Target, the anti-sigma factor antagonist from Pseudonocardiaceae (possibly a single domain of it): MRPGRVGTRGGVKPVEVVWADGYTVHVAVAGELNLATGDVVLRKLSSLVDRGYVHLVIDASKVSFCDSSGLGALLRARARASAVAGDLTIRSASPQLRRVLEIAGIQKLLLS

Starting nanobody, with residues numbered sequentially along the chain: EVQLVESGGGLVQAGGSLRLSCVASGITISNNIMAWYRQPPGNERDWVATIFETMKYYADSVKGRFTVSRDNAKNTLYLQMNSLEPEDTATYYCWDFNNYIWGQGTLVTVSS

The predicted pose of the binder on its target:
Amino acid sequence: MRPGRVGTRGGVKPVEVVWADGYTVHVAVAGELNLATGDVVLRKLSSLVDRGYVHLVIDASKVSFCDSSGLGALLRARARASAVAGDLTIRSASPQLRRVLEIAGIQKLLLS
Amino acid sequence: EVQLVESGGGLVQAGGSLRLSCVASGITISNNIMAWYRQPPGNERDWVATIFETMKYYADSVKGRFTVSRDNAKNTLYLQMNSLEPEDTATYYCWDFNNYIWGQGTLVTVSS
């Protein structure tokens, strides 16, 4: 971790915009989805929705871990997109994330 | 000790209604991802509904008939079941996704 950067920690970026077209944005989410990283993901996705990207398409194929806080962040982001008639879908999910979604009973809600 | 205790099951005629309760002790469920599952006789547990904050999700088989809700002051999760059908016969369980704990279940029997 590089020291001293407000709002960043050594350049670790669990959320990166891959490309956008019209009202849709494709975002890569990687690493652990937990309490700290979930807040970062939620703020980034919410910012994208606020800028007019109401259809969030998530590549989560490199998510290595997801707990209830991480799942909560994804659900809150989806709720924000839905509030403006958009959506959030996960185009690709790691095996770890897929299992968490299945245990929570919401895989059909999020997976495309 | 952390416990989820379901109640409100019983025998009901088709077309009838029941309200199930799940009282949590040893944990606070107000900010947790909570779910109802059911296990029909001789079958696997099936997802019924999930609640997180104000967000509510339902299995297709119960949508429009069942309502999940939560009373944070009573630390209690509810499932209001209307227009019951014989196929709704099952043991109903509540599940706390944050703590990975099941309740003991409450039996609902719907007679034709």

All structures and binding outcomes here are computed predictions, and none has been measured in an experiment.

## Variant 1: F52L/M55R

Q: Is F52L/M55R predicted to improve on the starting design's binding?

A: No, it is a large regression. In the binder's CDR2, F52 lies against target helix residues G72, L75 and R76, while M55 touches L75, R76 and A79. The variant has no reliable modelled placement. Losing the ring could hurt, as could putting a positive charge near the target's R76, but this pair cannot separate the two.

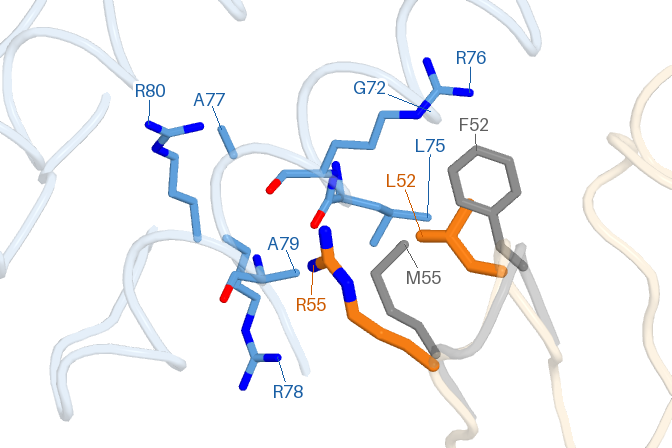
F52L/M55R overlaid on the earlier pose near target G72, L75, R76 and A79, with old side chains gray, new ones orange and target residues blue. Each close-up shows one of several predicted models, with close polar atoms joined by dashes; the text goes by what most predictions agree on, which may be fewer bonds.

## Variant 2: I33V

Q: Is I33V expected to bind more strongly or more weakly than the best design so far?

A: More weakly. The binder's I33, in CDR1, rests on target L71, and with valine the complex becomes uncertain. Valine is one carbon smaller and may not reach that leucine as well.

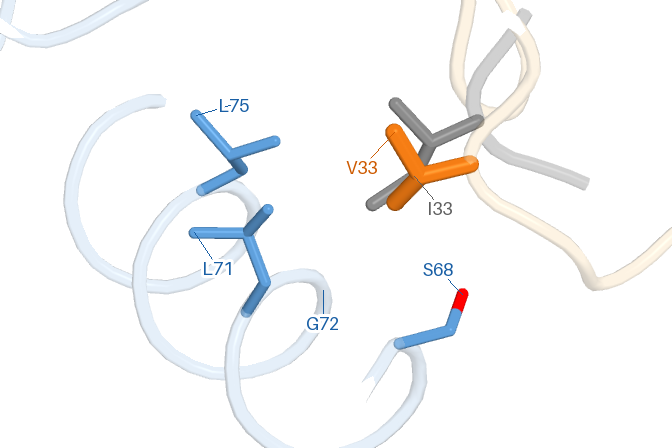
I33V beside target S68, L71, G72 and L75.

## Variant 3: F97R/N98F

Q: Is F97R/N98F harmful or helpful to the modelled complex?

A: Very harmful. In the binder's CDR3, F97 covers target S68, L71, V100, I103 and A104, and N98 hydrogen-bonds to S68. No dependable binding arrangement emerges for the variant. It brings a charge to a mostly nonpolar patch and removes a hydrogen-bonding side chain, and either could be responsible.

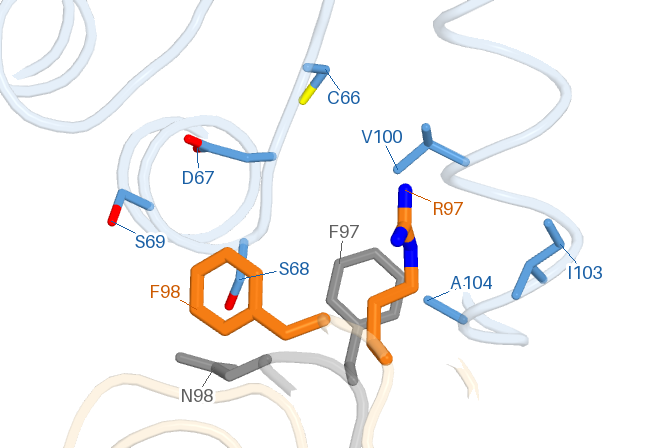
F97R/N98F near target S68, V100, I103 and A104.

## Variant 4: F52W

Q: Evaluate F52W: is it predicted to be a better, worse or equivalent binder?

A: Much worse. The binder's F52 fits against target G72, L75 and R76, whereas the tryptophan variant finds no convincing fit. Glycine leaves an opening on a helix surface, and this one may suit a phenyl ring but not the larger indole.

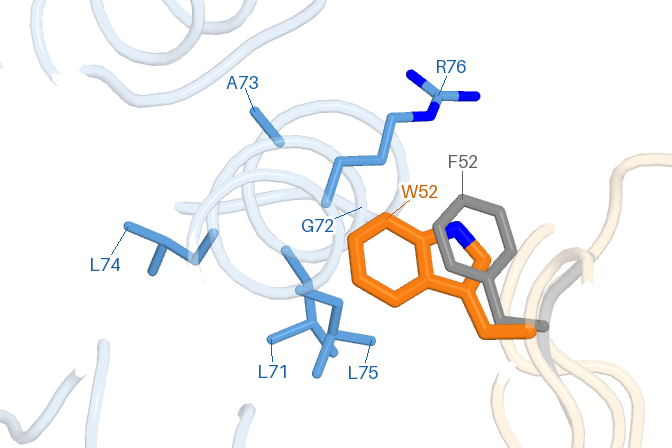
F52W overlaid on the earlier pose near target G72, L75 and R76.

## Variant 5: F52I

Q: Does F52I represent an improvement in predicted binding?

A: No, a large regression. Isoleucine keeps binder position 52 hydrophobic, yet the phenylalanine's packing on target G72, L75 and R76 gives way to an uncertain complex. Together with F52W, this suggests that the site selects for shape as well as hydrophobicity.

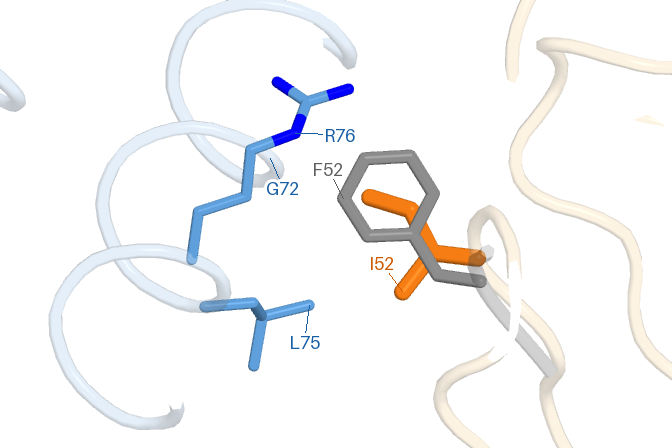
F52I beside target G72, L75 and R76.

## Variant 6: Y57F

Q: Is Y57F a stronger or weaker predicted binder than the best design so far?

A: Stronger, and Y57F is carried forward. The binder's Y57, in CDR2, contacts target L75 and L109. Phenylalanine keeps both and adds I106. Removing the hydroxyl probably lets the ring settle among these nonpolar side chains without burying a polar group.

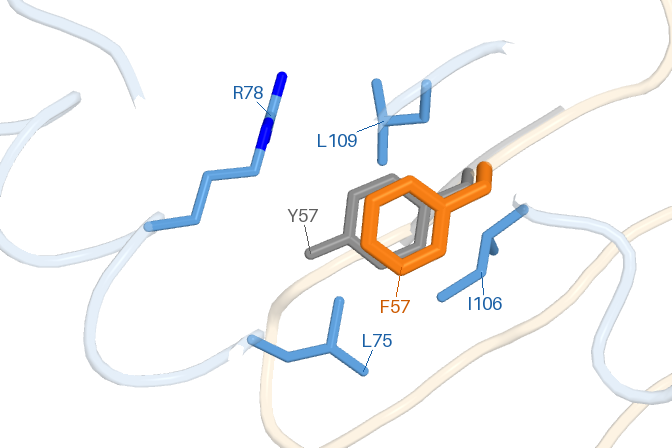
Y57F among target L75, R78, I106 and L109.

## Variant 7: I33S/E53W

Q: Is I33S/E53W predicted to harm or help the complex?

A: It harms it greatly. Beforehand, binder I33 touches target L71, and binder E53, in CDR2, forms a salt bridge with target R76. The variant cannot be placed with confidence. Serine offers little nonpolar surface and tryptophan has no negative charge, so both substitutions are plausible causes.

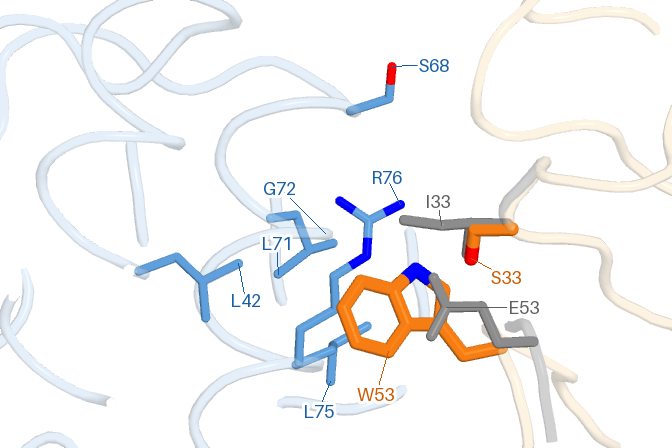
I33S/E53W overlaid on the earlier pose near target L71, G72, L75 and R76.

## Variant 8: T50D/F57E

Q: Evaluate T50D/F57E: better, worse or equivalent in computed binding?

A: Far worse. The binder's T50, in CDR2, hydrogen-bonds to the backbone of target A104, and its F57 sits against target L75, I106 and L109. With acids at both positions, the binder has no well-defined pose. Burying charges on this nonpolar surface is probably costly, though the share of each is unknown.

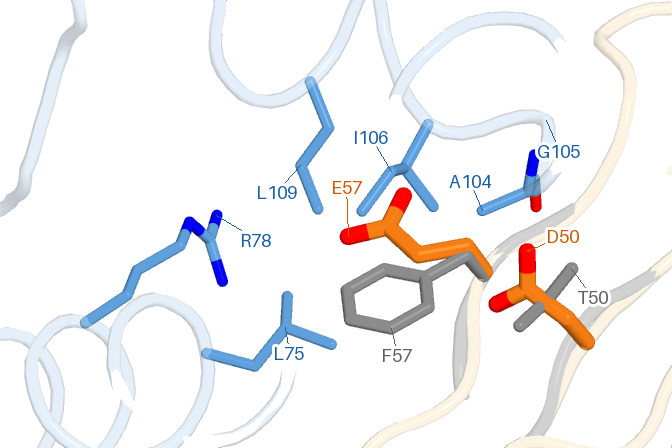
T50D/F57E overlaid on the earlier pose near target L75, A104, I106 and L109.

## Variant 9: E53F

Q: Is E53F expected to improve binding to the target?

A: No, it is a large regression. The binder's E53 both touches target R76 and pairs with its charge. Phenylalanine still lies against the arginine, but the salt bridge is gone. Contact alone appears to be a poor replacement for the charge pairing.

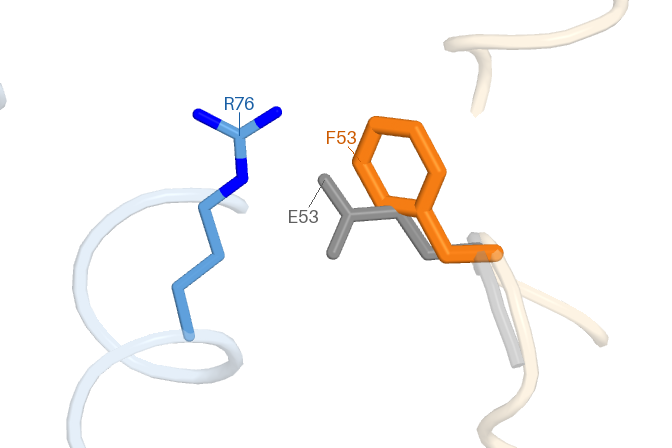
E53F beside target R76.

## Variant 10: N32H/F97L

Q: Is N32H/F97L predicted to be stronger or weaker than the best design so far?

A: Stronger, and both substitutions join Y57F. Binder position 32, in CDR1, makes no consistent target contact as either asparagine or histidine. At binder position 97, phenylalanine touches target S68, L71, V100, I103 and A104, while leucine keeps only I103.

Elsewhere, binder I33 gains contact with target S68, and the framework residue W47 gains a hydrogen bond to the backbone of target A104. The smaller leucine may let the binder seat differently, but neither substitution is tested alone, so the credit belongs to the pair.

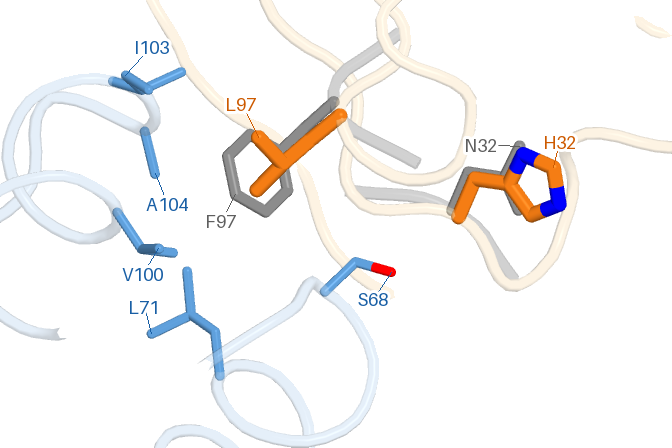
N32H/F97L with target S68, L71, V100, I103 and A104.

## Variant 11: M55F

Q: Is M55F harmful or helpful to the predicted complex?

A: Very harmful. In the best design so far, binder M55 touches target L75 and A79. Phenylalanine keeps A79 and picks up R76 but loses L75. The flexible methionine may follow the helix surface in a way that a rigid ring cannot.

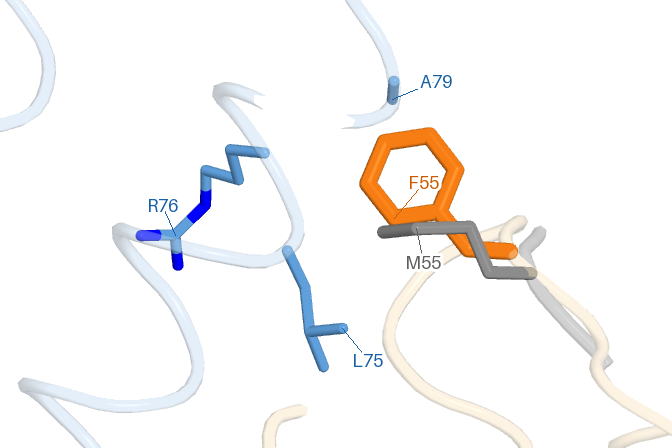
M55F beside target L75, R76 and A79.

## Variant 12: F52L/M55F

Q: Evaluate F52L/M55F: is the modelled binder better, worse or equivalent?

A: Much worse. Binder F52 and M55 together cover target G72, L75, R76 and A79, and replacing both leaves no trustworthy pose. Moving the ring from position 52 to 55 does not preserve the fit. M55F is already damaging alone, so this variant says little about F52L.

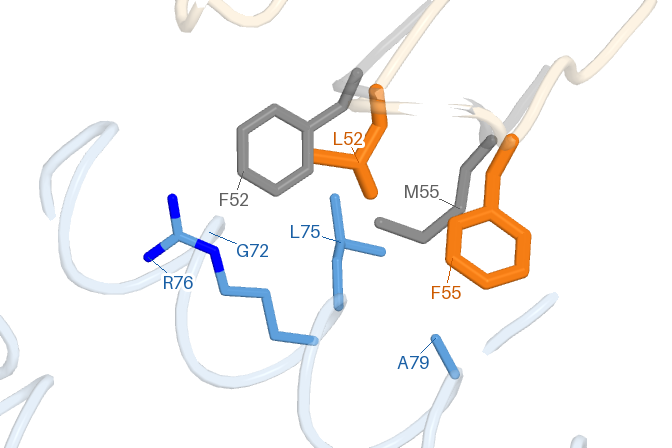
F52L/M55F overlaid on the earlier pose near target G72, L75, R76 and A79.

## Variant 13: F52L

Q: Does F52L alone improve predicted binding?

A: No, it is a large regression. Leucine at binder position 52 retains the phenylalanine's contacts with target G72 and L75 but loses R76. Tryptophan, isoleucine and leucine all fare badly here, suggesting that a phenyl ring has the size and flat shape to span this stretch of helix.

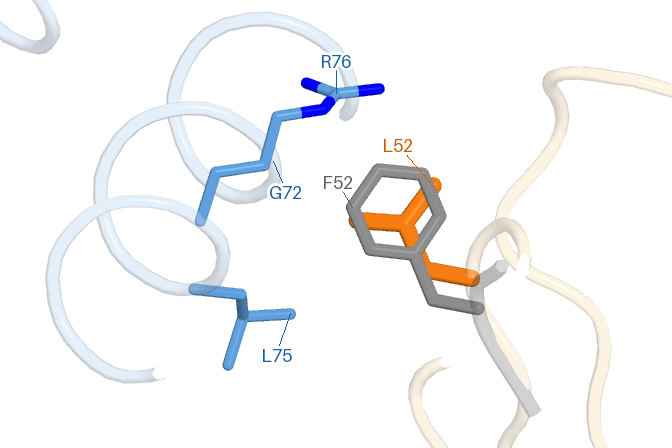
F52L beside target G72, L75 and R76.

## Variant 14: T50S

Q: Is T50S expected to be a stronger or weaker binder than the best design so far?

A: Weaker. Serine keeps the hydrogen bond from binder position 50 to the backbone of target A104. Binder W47 even gains packing on A104, and binder L97 on target S68, so the contacts do not explain the decline. Threonine's methyl group may fill space or help orient the hydroxyl.

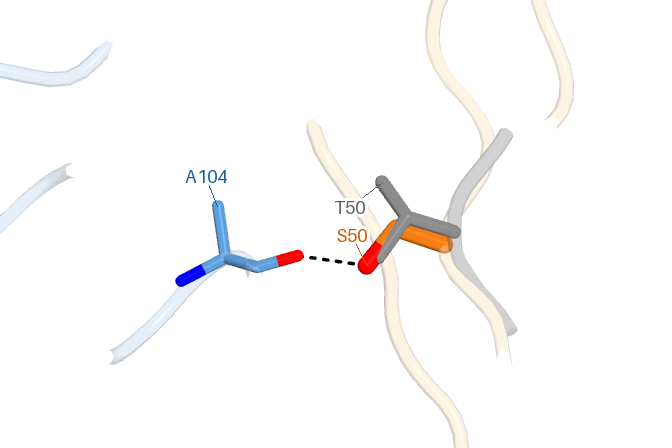
T50S beside target A104.

## Variant 15: T50K

Q: Does T50K harm or help the computed complex?

A: It harms it greatly. The binder's T50 reaches the backbone of target A104 with a short side chain, and with lysine no credible pose is found. A long, charged residue probably cannot be accommodated so close to the target's main chain.

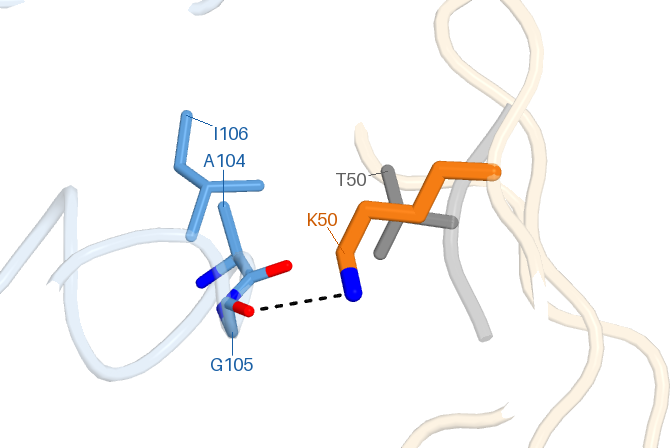
T50K near target A104, G105 and I106.

## Variant 16: E53D

Q: Evaluate E53D: better, worse or equivalent in predicted binding?

A: Worse. The binder's E53 forms a salt bridge with target R76, whereas aspartate only grazes that arginine. The charge is unchanged, but the side chain is one methylene shorter. Read with E53F, this suggests that the position needs both charge and reach.

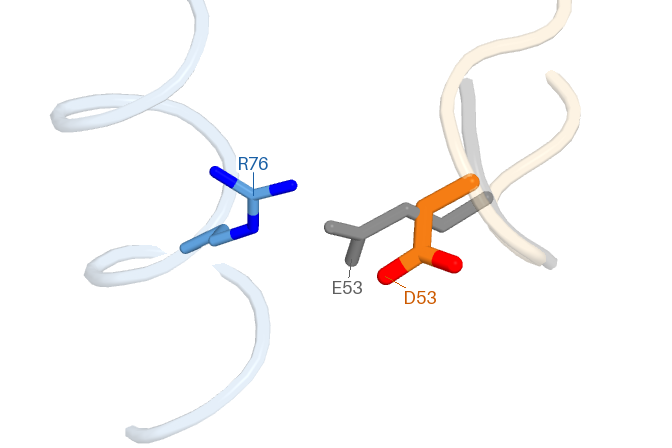
E53D beside target R76.

## Variant 17: N99T

Q: Does N99T represent an improvement in modelled binding?

A: No, binding is predicted to be about the same, and N99T is not kept. Neither asparagine nor threonine at this binder CDR3 position makes lasting contact with the target, which probably explains why the exchange matters so little.

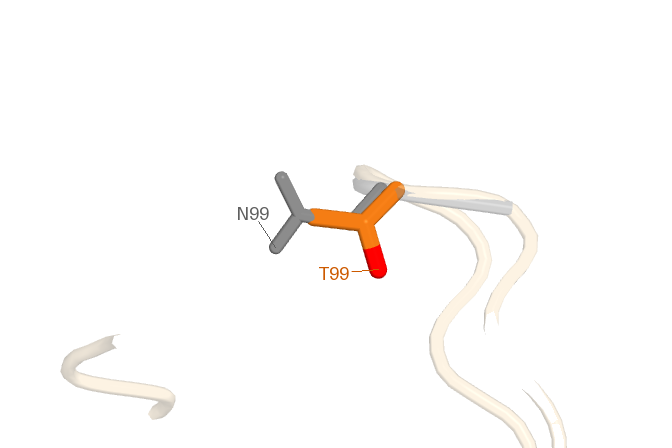
N99T, with no target residue close enough to be drawn.

## The final design

The best design overall carries N32H/Y57F/F97L. It is predicted to bind far better than the starting design, with moderate confidence in the modelled interface.

Final sequence: EVQLVESGGGLVQAGGSLRLSCVASGITISNHIMAWYRQPPGNERDWVATIFETMKFYADSVKGRFTVSRDNAKNTLYLQMNSLEPEDTATYYCWDLNNYIWGQGTLVTVSS

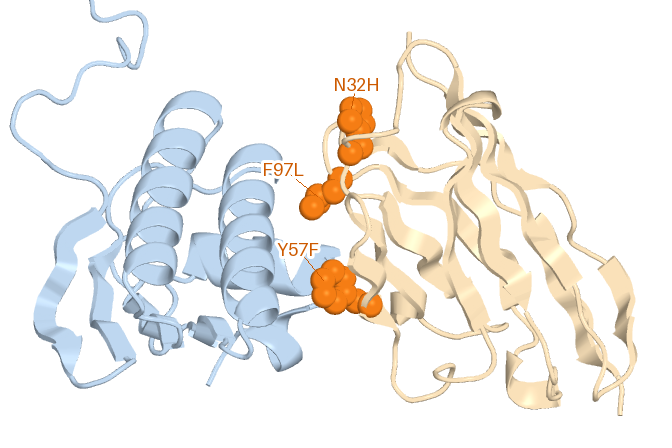
The whole final complex, with the target pale blue, the binder pale orange and the side chains that differ from the start as orange spheres.

## What this target wants from a binder

Along the target helix running through S68 to A79, the predictions favor closely fitted side chains. They prefer phenylalanine at binder position 52, over target G72, L75 and R76, and a glutamate at 53 long enough to pair with R76. Flexible methionine at binder position 55 suits target L75 and A79, and isoleucine at 33 suits target S68 and L71. Binder N98 also rests on target S68.

Around target I103 to L109, the predictions favor nonpolar packing combined with hydrogen bonds to the backbone. This means phenylalanine over tyrosine at binder position 57, against target I106 and L109, and threonine at 50, bonded to target A104. Leucine at binder position 97 serves against target I103, although its benefit is seen only together with H32. Binder Y37 and W47 hydrogen-bond to the backbone of target I103 and A104, respectively, and binder W95 lies on I103, but none of them is varied here.

The predictions argue against reshaping the binder's F52, stiffening M55 into a ring, and shortening I33, T50 or E53. They also disfavor losing the salt bridge to target R76 or bringing new charges to the target's nonpolar patches.